The target is Ribonuclease Y.

Target sequence: MGLNEWAYATSESLLAEPLPRRWAHSLGVAKCARSLSPILGDDAGLLEAAAVLHDIGYSRSIATTGFHPLDGARFLRDQEGADERVVSLVAHHSCALLEAEERGLRQELENEFELERPGLVDALLYCDMTTTPDGSQTTPTSRVGEIVQRYGPDTIVGRFIQRAAPEIYAAADRVEDRLAAVAAAHQPM

Starting binder sequence: QDDYYYDDKEYQRAMILLAEELPKLIRILNKILENTDDPEIKKELEKIIEEILEIIQELEEFYPI

Here is the predicted structure of the unmutated complex.
């Protein structure tokens, strides 16, 4: 079974029935990952697999700590024997170390899983933060703003997203700059 | 429907608080589980953790990131 075939089947089996919004979100993030193929080259399939799998840790059938980046990555590593690069992308998606710190899980996440290449980490973050909870396209500003307004400043998520916001915006800008550079290289002169 | 429900904002706030506090409880229960040798107590702790994880999953549709 090919990497993407397996990733979609695995994510569907864990999310589609119990968490249909999360499944729709995961499909939206994967759709965004496909659109980034011009800047990803040979890594495009890897990113799409990580994208569709990134939120599987929300499924109670695999959750252990209740912190989905860690729970999903541990499942992929221990139960599926997944590609280490997919596991690393899922573990660290969307500034997960900052959220892990707010939850008291930073050392577990950091000690067990390496960060992937910055370009891939940025790309997954971009896709996650430009996809609504229901799988539609949005902007990082709208996503962050809605999260901050909903959670407020004194919650785990509120503290996390406020700390992460500068990096979220910077990572999104880097991805957009790479896309623009590829588009400019193909324009006729 | 004639029955009154909680205010939508008040309900949403309660669900956010639960979603944030239940994982902390999971971590405590896992530590207790690691230090418990009695197999009947371990079985009950595992059941409780599983039930809490199910509640967390049900809450996730309201608070996606």

Every structure and binding outcome described here is a computational prediction, not a measurement.

## Step 1

Should we worry that the binder substitutions Pro23→Gln/Leu53→His/Tyr63→Phe might damage binding? Yes, binding is predicted to worsen. In the incumbent (the best design so far), Pro23 only grazes the target, Leu53 packs against its Ala63 and Thr64, and Tyr63 makes a backbone hydrogen bond to its Tyr151. The variant has no reliable pose, so the cause is unclear.

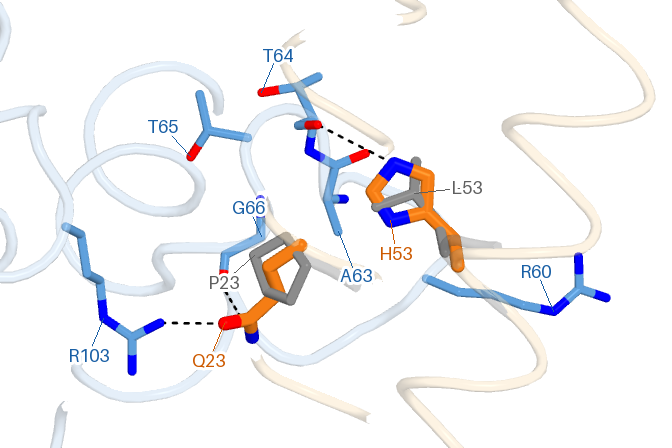
Leu53→His and Pro23→Gln near target Ala63, Thr64, Thr65 and Arg103, with old side chains gray, new ones orange and target residues blue. These views use one predicted model apiece and draw its polar contacts as dashes; only those that persist from model to model count as bonds in the text.

## Step 2

Is it true that Gln57→Asn/Phe62→Leu/Tyr63→Ile leaves binding unaffected? No, predicted binding drops sharply. Gln57, in the second helix, lies against target Leu19 and Arg60 and hydrogen-bonds to the latter's backbone, while Phe62 brushes target Arg21. The shorter asparagine may fall short, or the loop may miss its aromatic residue, but the new pose is too uncertain to tell.

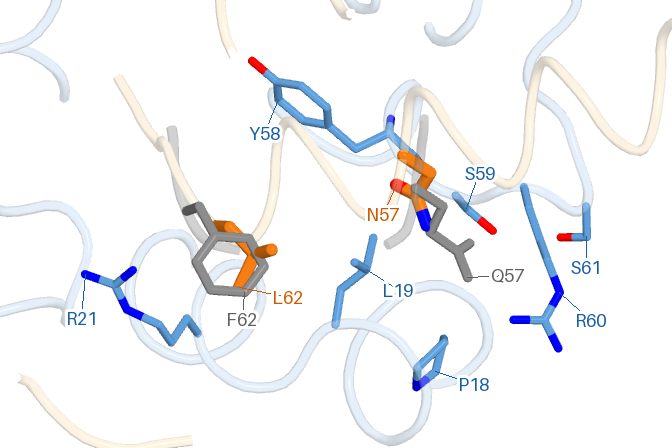
Gln57→Asn and Phe62→Leu with target Leu19, Arg21 and Arg60.

## Step 3

Would one expect the Glu20→Gln/Lys24→Ile/Leu53→Met variant to bind less well than the incumbent? Yes, it is predicted to bind more weakly. Glu20, in the first helix, hydrogen-bonds to the backbone of target Ile156 and Val157, whereas Lys24 hardly reaches Ile156. A carboxylate suits exposed backbone NH groups, so neutralizing it may be costly. Without a dependable pose, Ile24 and Met53 remain suspects too.

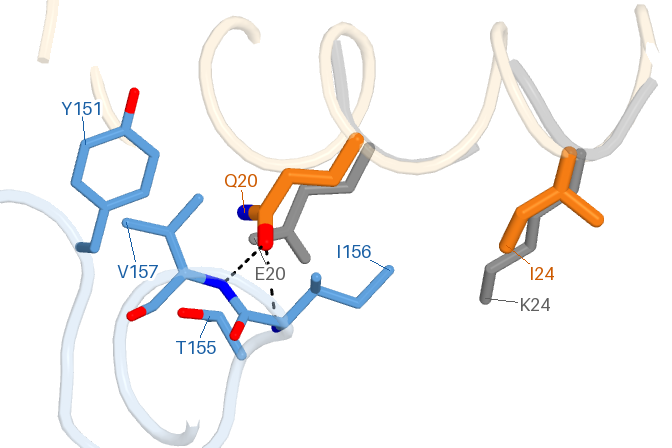
Glu20→Gln and Lys24→Ile beside target Thr155, Ile156 and Val157.

## Step 4

Does Pro23→Thr compromise binding? No, it is predicted to roughly match the incumbent, which stays. Like proline, threonine only skims target Thr65 and Arg103, probably being too short to engage them. Elsewhere, gains and losses appear to cancel: binder Arg13 gains a salt bridge to target Asp154, for example, while Glu20 loses its bond to target Val157.

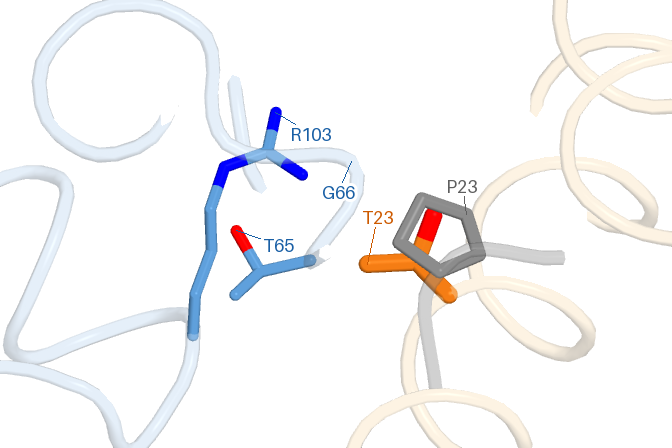
Pro23→Thr near target Thr65, Gly66 and Arg103.

## Step 5

Would Gln12→Arg/Gln57→Met/Glu61→Arg help or hurt? It is predicted to hurt. In the incumbent, Gln12 rests against target Arg150, Gln57 against Arg60 and Glu61 against Arg21. Two of these target arginines would now face binder arginines, making repulsion plausible, though no trustworthy pose confirms it.

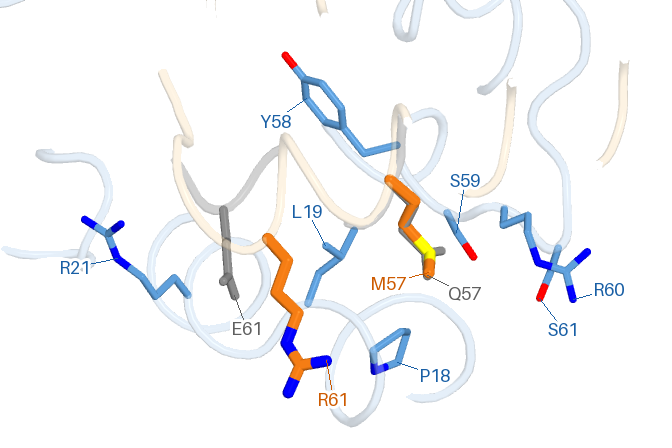
Gln57→Met and Glu61→Arg with target Leu19, Arg21 and Arg60.

## Step 6

Is there reason to fear Ile16→Gln/Glu54→Gln/Pro64→Lys? Yes, modelled binding becomes much worse. Ile16 packs against target Arg150 and Tyr151, Glu54 against Arg60, and the loop residue Pro64 against Arg21 and Pro133. The variant cannot be placed reliably, but it gives up a hydrophobic side chain, an acid and a rigid ring while adding positive charge near arginines. Any of these could matter.

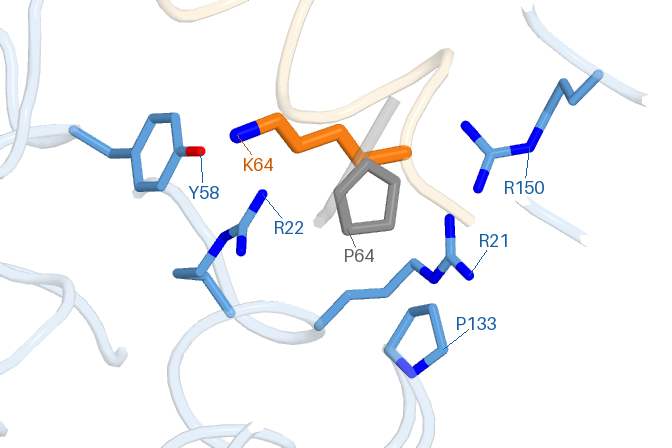
Pro64→Lys, with the variant laid onto the earlier design's pose, near target Arg21, Pro133 and Arg150.

## Step 7

Is binding indifferent to Ile26→Lys/Glu54→Ile/Ile65→Leu? No, a large drop is predicted. Ile26 contacts target Thr65, and the terminal Ile65 lies against target Ile147 and Val157. Losing the acid beside target Arg60 again could contribute, as could putting a charge at position 26. The uncertain pose leaves the question open.

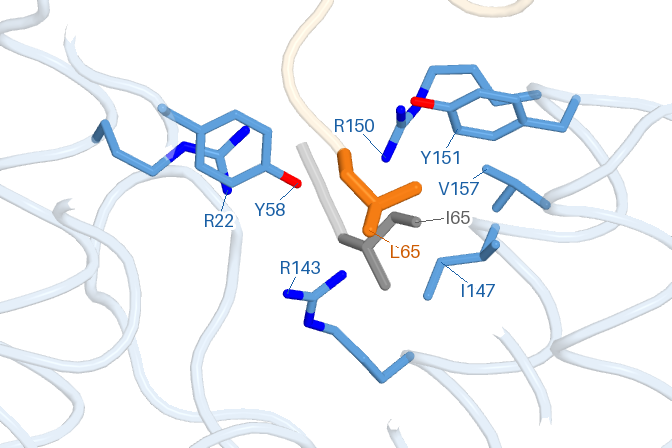
Ile65→Leu among target Arg143, Ile147, Tyr151 and Val157.

## Step 8

Should Pro23→Val/Leu53→Arg/Phe62→His be expected to bind less well than the incumbent? Yes, it is predicted to bind far less well. Pro23 and Phe62 contribute little contact, which casts suspicion on replacing Leu53, the partner of target Ala63 and Thr64, with a long cation. With no convincing pose, this remains an inference.

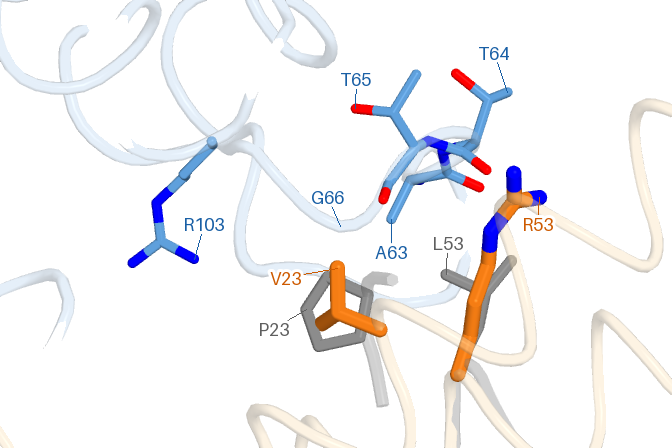
Leu53→Arg and Pro23→Val, with the variant laid onto the earlier design's pose, near target Ala63, Thr64 and Arg103.

## Step 9

Does Pro23→Gln/Gln57→Met compromise binding? No, it is a predicted improvement and becomes the incumbent. Gln23 reaches farther than proline or threonine, hydrogen-bonding to target Arg103 and the backbone of Gly66. Met57 still packs against target Arg60 but loses the hydrogen bond there, while binder Glu61 gains a salt bridge to that arginine.

The new bonds from Gln23 offer a plausible explanation, though neither substitution is tested alone. Both appeared in variants predicted to be worse in steps 1 and 5, so a combination's result need not apply to each member.

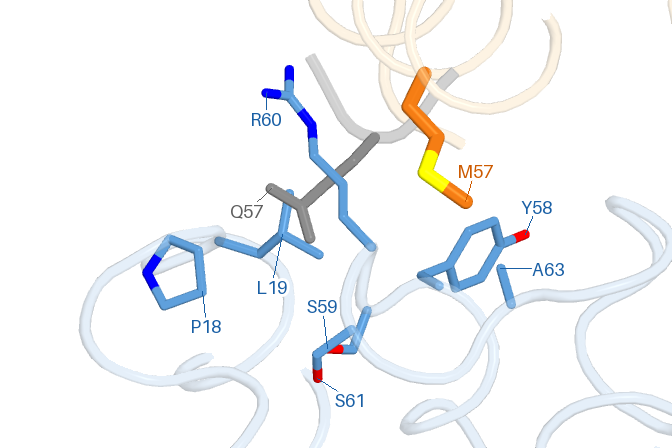
Gln57→Met beside target Leu19, Tyr58 and Arg60.

## Step 10

Would Ile65→Arg help or hurt? It helps in the prediction and is carried forward. In the incumbent, Ile65 packs against target Tyr151. Arginine keeps that contact and adds a salt bridge to target Glu99 and a backbone hydrogen bond to Arg143. Reaching the acid apparently outweighs approaching the like charge of target Arg103.

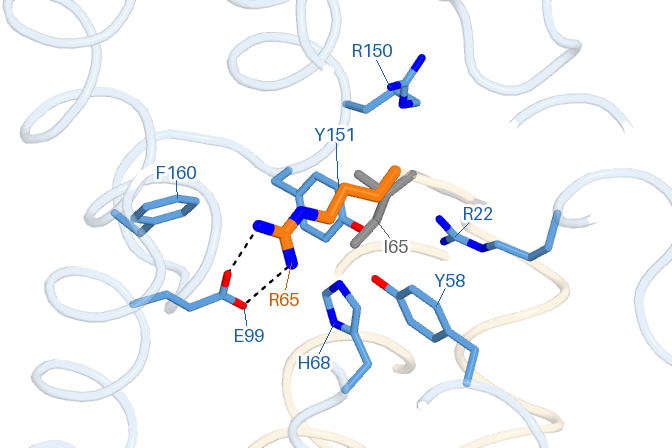
Ile65→Arg with target Tyr58, Glu99 and Tyr151.

## Step 11

Might Ile16→Val/Arg27→Lys/Tyr63→His spoil binding? Yes, it is predicted to weaken, so the incumbent stays. Lys27 keeps the hydrogen bond to the backbone of target Gly104 but loses arginine's packing against Gly104 and Leu105. Val16 retains the same partners with a smaller side chain, and His63 actually adds packing against target Tyr151. Reduced nonpolar contact at 27 or 16 may be responsible.

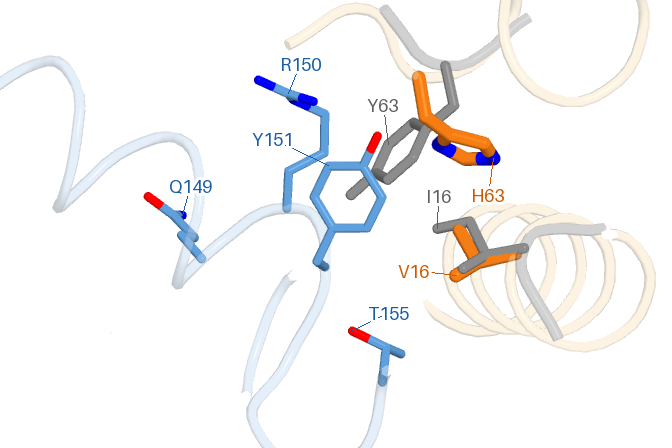
Ile16→Val and Tyr63→His near target Arg150, Tyr151 and Thr155.

## Step 12

Is it true that Lys42→Arg leaves binding unaffected? Yes, predicted binding is essentially unchanged, and Lys42 is kept. Neither side chain makes lasting contact with the target from this part of the second helix, and the charge is the same.

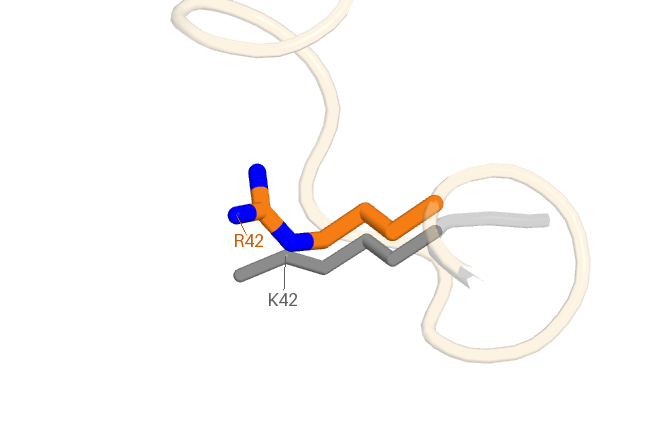
Lys42→Arg, with no target residue close enough to draw.

## Step 13

Would one expect the Arg13→Gln/Ile26→Leu/Glu60→Gln variant to bind less well than the incumbent? No, it is predicted to bind better, and it becomes the incumbent. Gln60 hydrogen-bonds to the backbone of target Gly66, which glutamate only brushed, perhaps because an amide can donate a hydrogen bond. Position 13 touches the target lightly before and after, and Leu26 keeps the contact with target Thr65. Binder Met57 and Arg65 also gain contacts with target Tyr58. The credit cannot be divided among the substitutions.

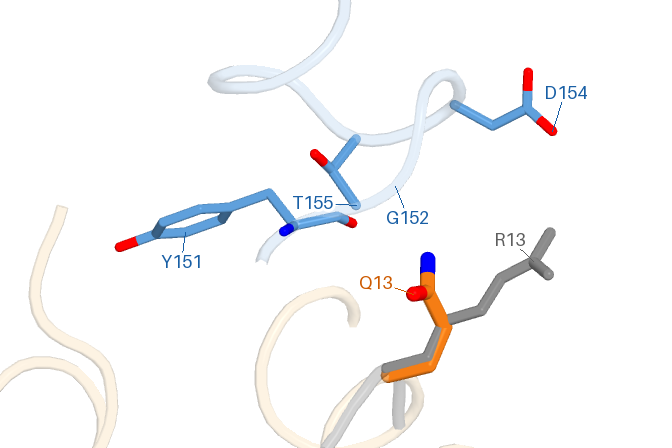
Arg13→Gln near target Tyr151, Gly152, Asp154 and Thr155.

## Step 14

Does Gln13→Met/Ile16→Phe/Glu54→Trp compromise binding? Yes, severely in the prediction, and it is discarded. Met13 packs against target Thr155, while Phe16 keeps Tyr151 and trades Thr155 for Arg150. Trp54 lies against target Arg60 but cannot form glutamate's salt bridge. That loss fits the large predicted drops in steps 6 and 7, which also remove Glu54, although all three variants carry other substitutions.

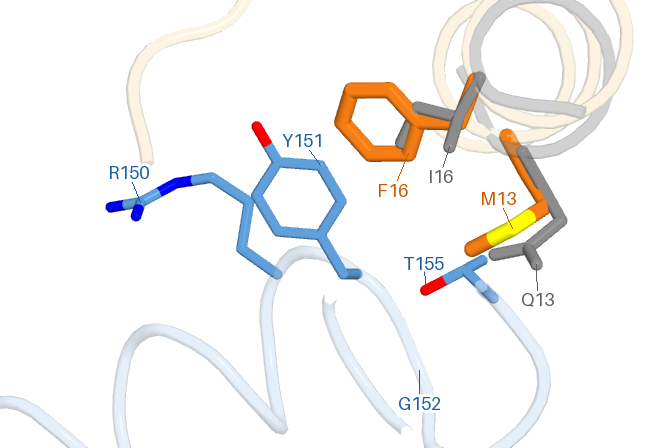
Ile16→Phe and Gln13→Met beside target Arg150, Tyr151 and Thr155.

## Step 15

Would Leu22→Asn/Arg27→Tyr/Met57→Glu help or hurt? It is predicted to help, and all three are kept. Tyr27 gives up arginine's hydrogen bond to the backbone of target Arg103, but its ring packs against Thr65, Leu105 and Glu108, and it hydrogen-bonds to Glu108. Glu57 trades methionine's contacts with target Tyr58 and Ala63 for a salt bridge to Arg60. Position 22 has no stable target contact either way. Tyr27 and Glu57 are the likely contributors, offsetting losses such as the bond from binder Gln60 to target Gly66.

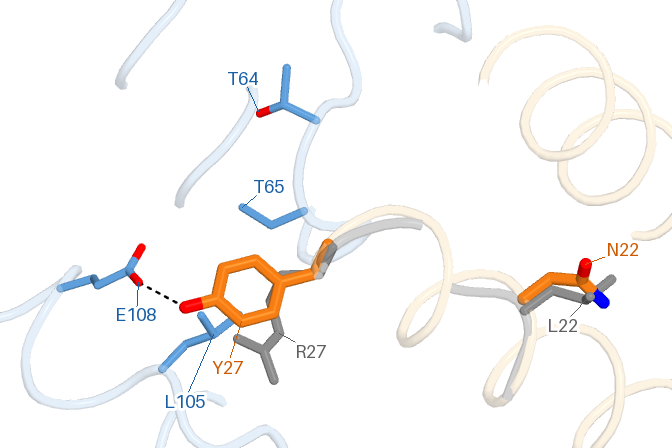
Arg27→Tyr and Leu22→Asn, with the old binder laid onto the new pose, shown with target Thr65, Leu105 and Glu108.

## What the predictions favor

The step 15 design is the best overall, with a confidently modelled interface and far better predicted binding than the start. It carries Arg13→Gln/Leu22→Asn/Pro23→Gln/Ile26→Leu/Arg27→Tyr/Gln57→Glu/Glu60→Gln/Ile65→Arg.

Its sequence is: QDDYYYDDKEYQQAMILLAEENQKLLYILNKILENTDDPEIKKELEKIIEEILEIIEELQEFYPR

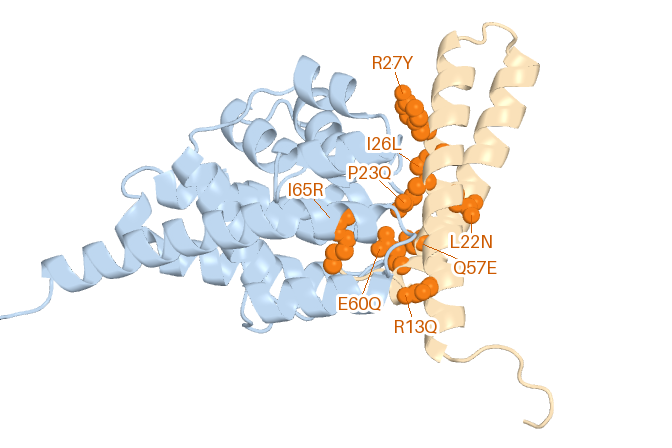
The whole final complex, with the target pale blue, the binder pale orange and side chains that differ from the start as orange spheres.

On the binder's first helix, the predictions favor isoleucine at 16 against target Arg150, Tyr151 and Thr155, and glutamate at 20 for the backbone of Ile156 and Val157. They also favor a long polar side chain at 23 to reach target Arg103, an aliphatic one at 26, and tyrosine at 27 beside target Leu105 and Glu108.

On the second helix, they favor leucine at 53 against target Ala63, acids at 54 and 57 for Arg60, and glutamine at 60, which ends up bonding to target Arg22 and the Tyr58 backbone. In the terminal loop, Tyr63 and Pro64 hold target Tyr151 through backbone hydrogen bonds, and Arg65 pairs with target Glu99.

Only Arg65 is shown to improve predicted binding on its own; the other preferences are inferred from combinations and contacts. The predictions discourage removing the acid at 20 or 54, replacing Ile16, Leu53 or Tyr63, and placing positive charge near the target's arginines with no acid to pair with.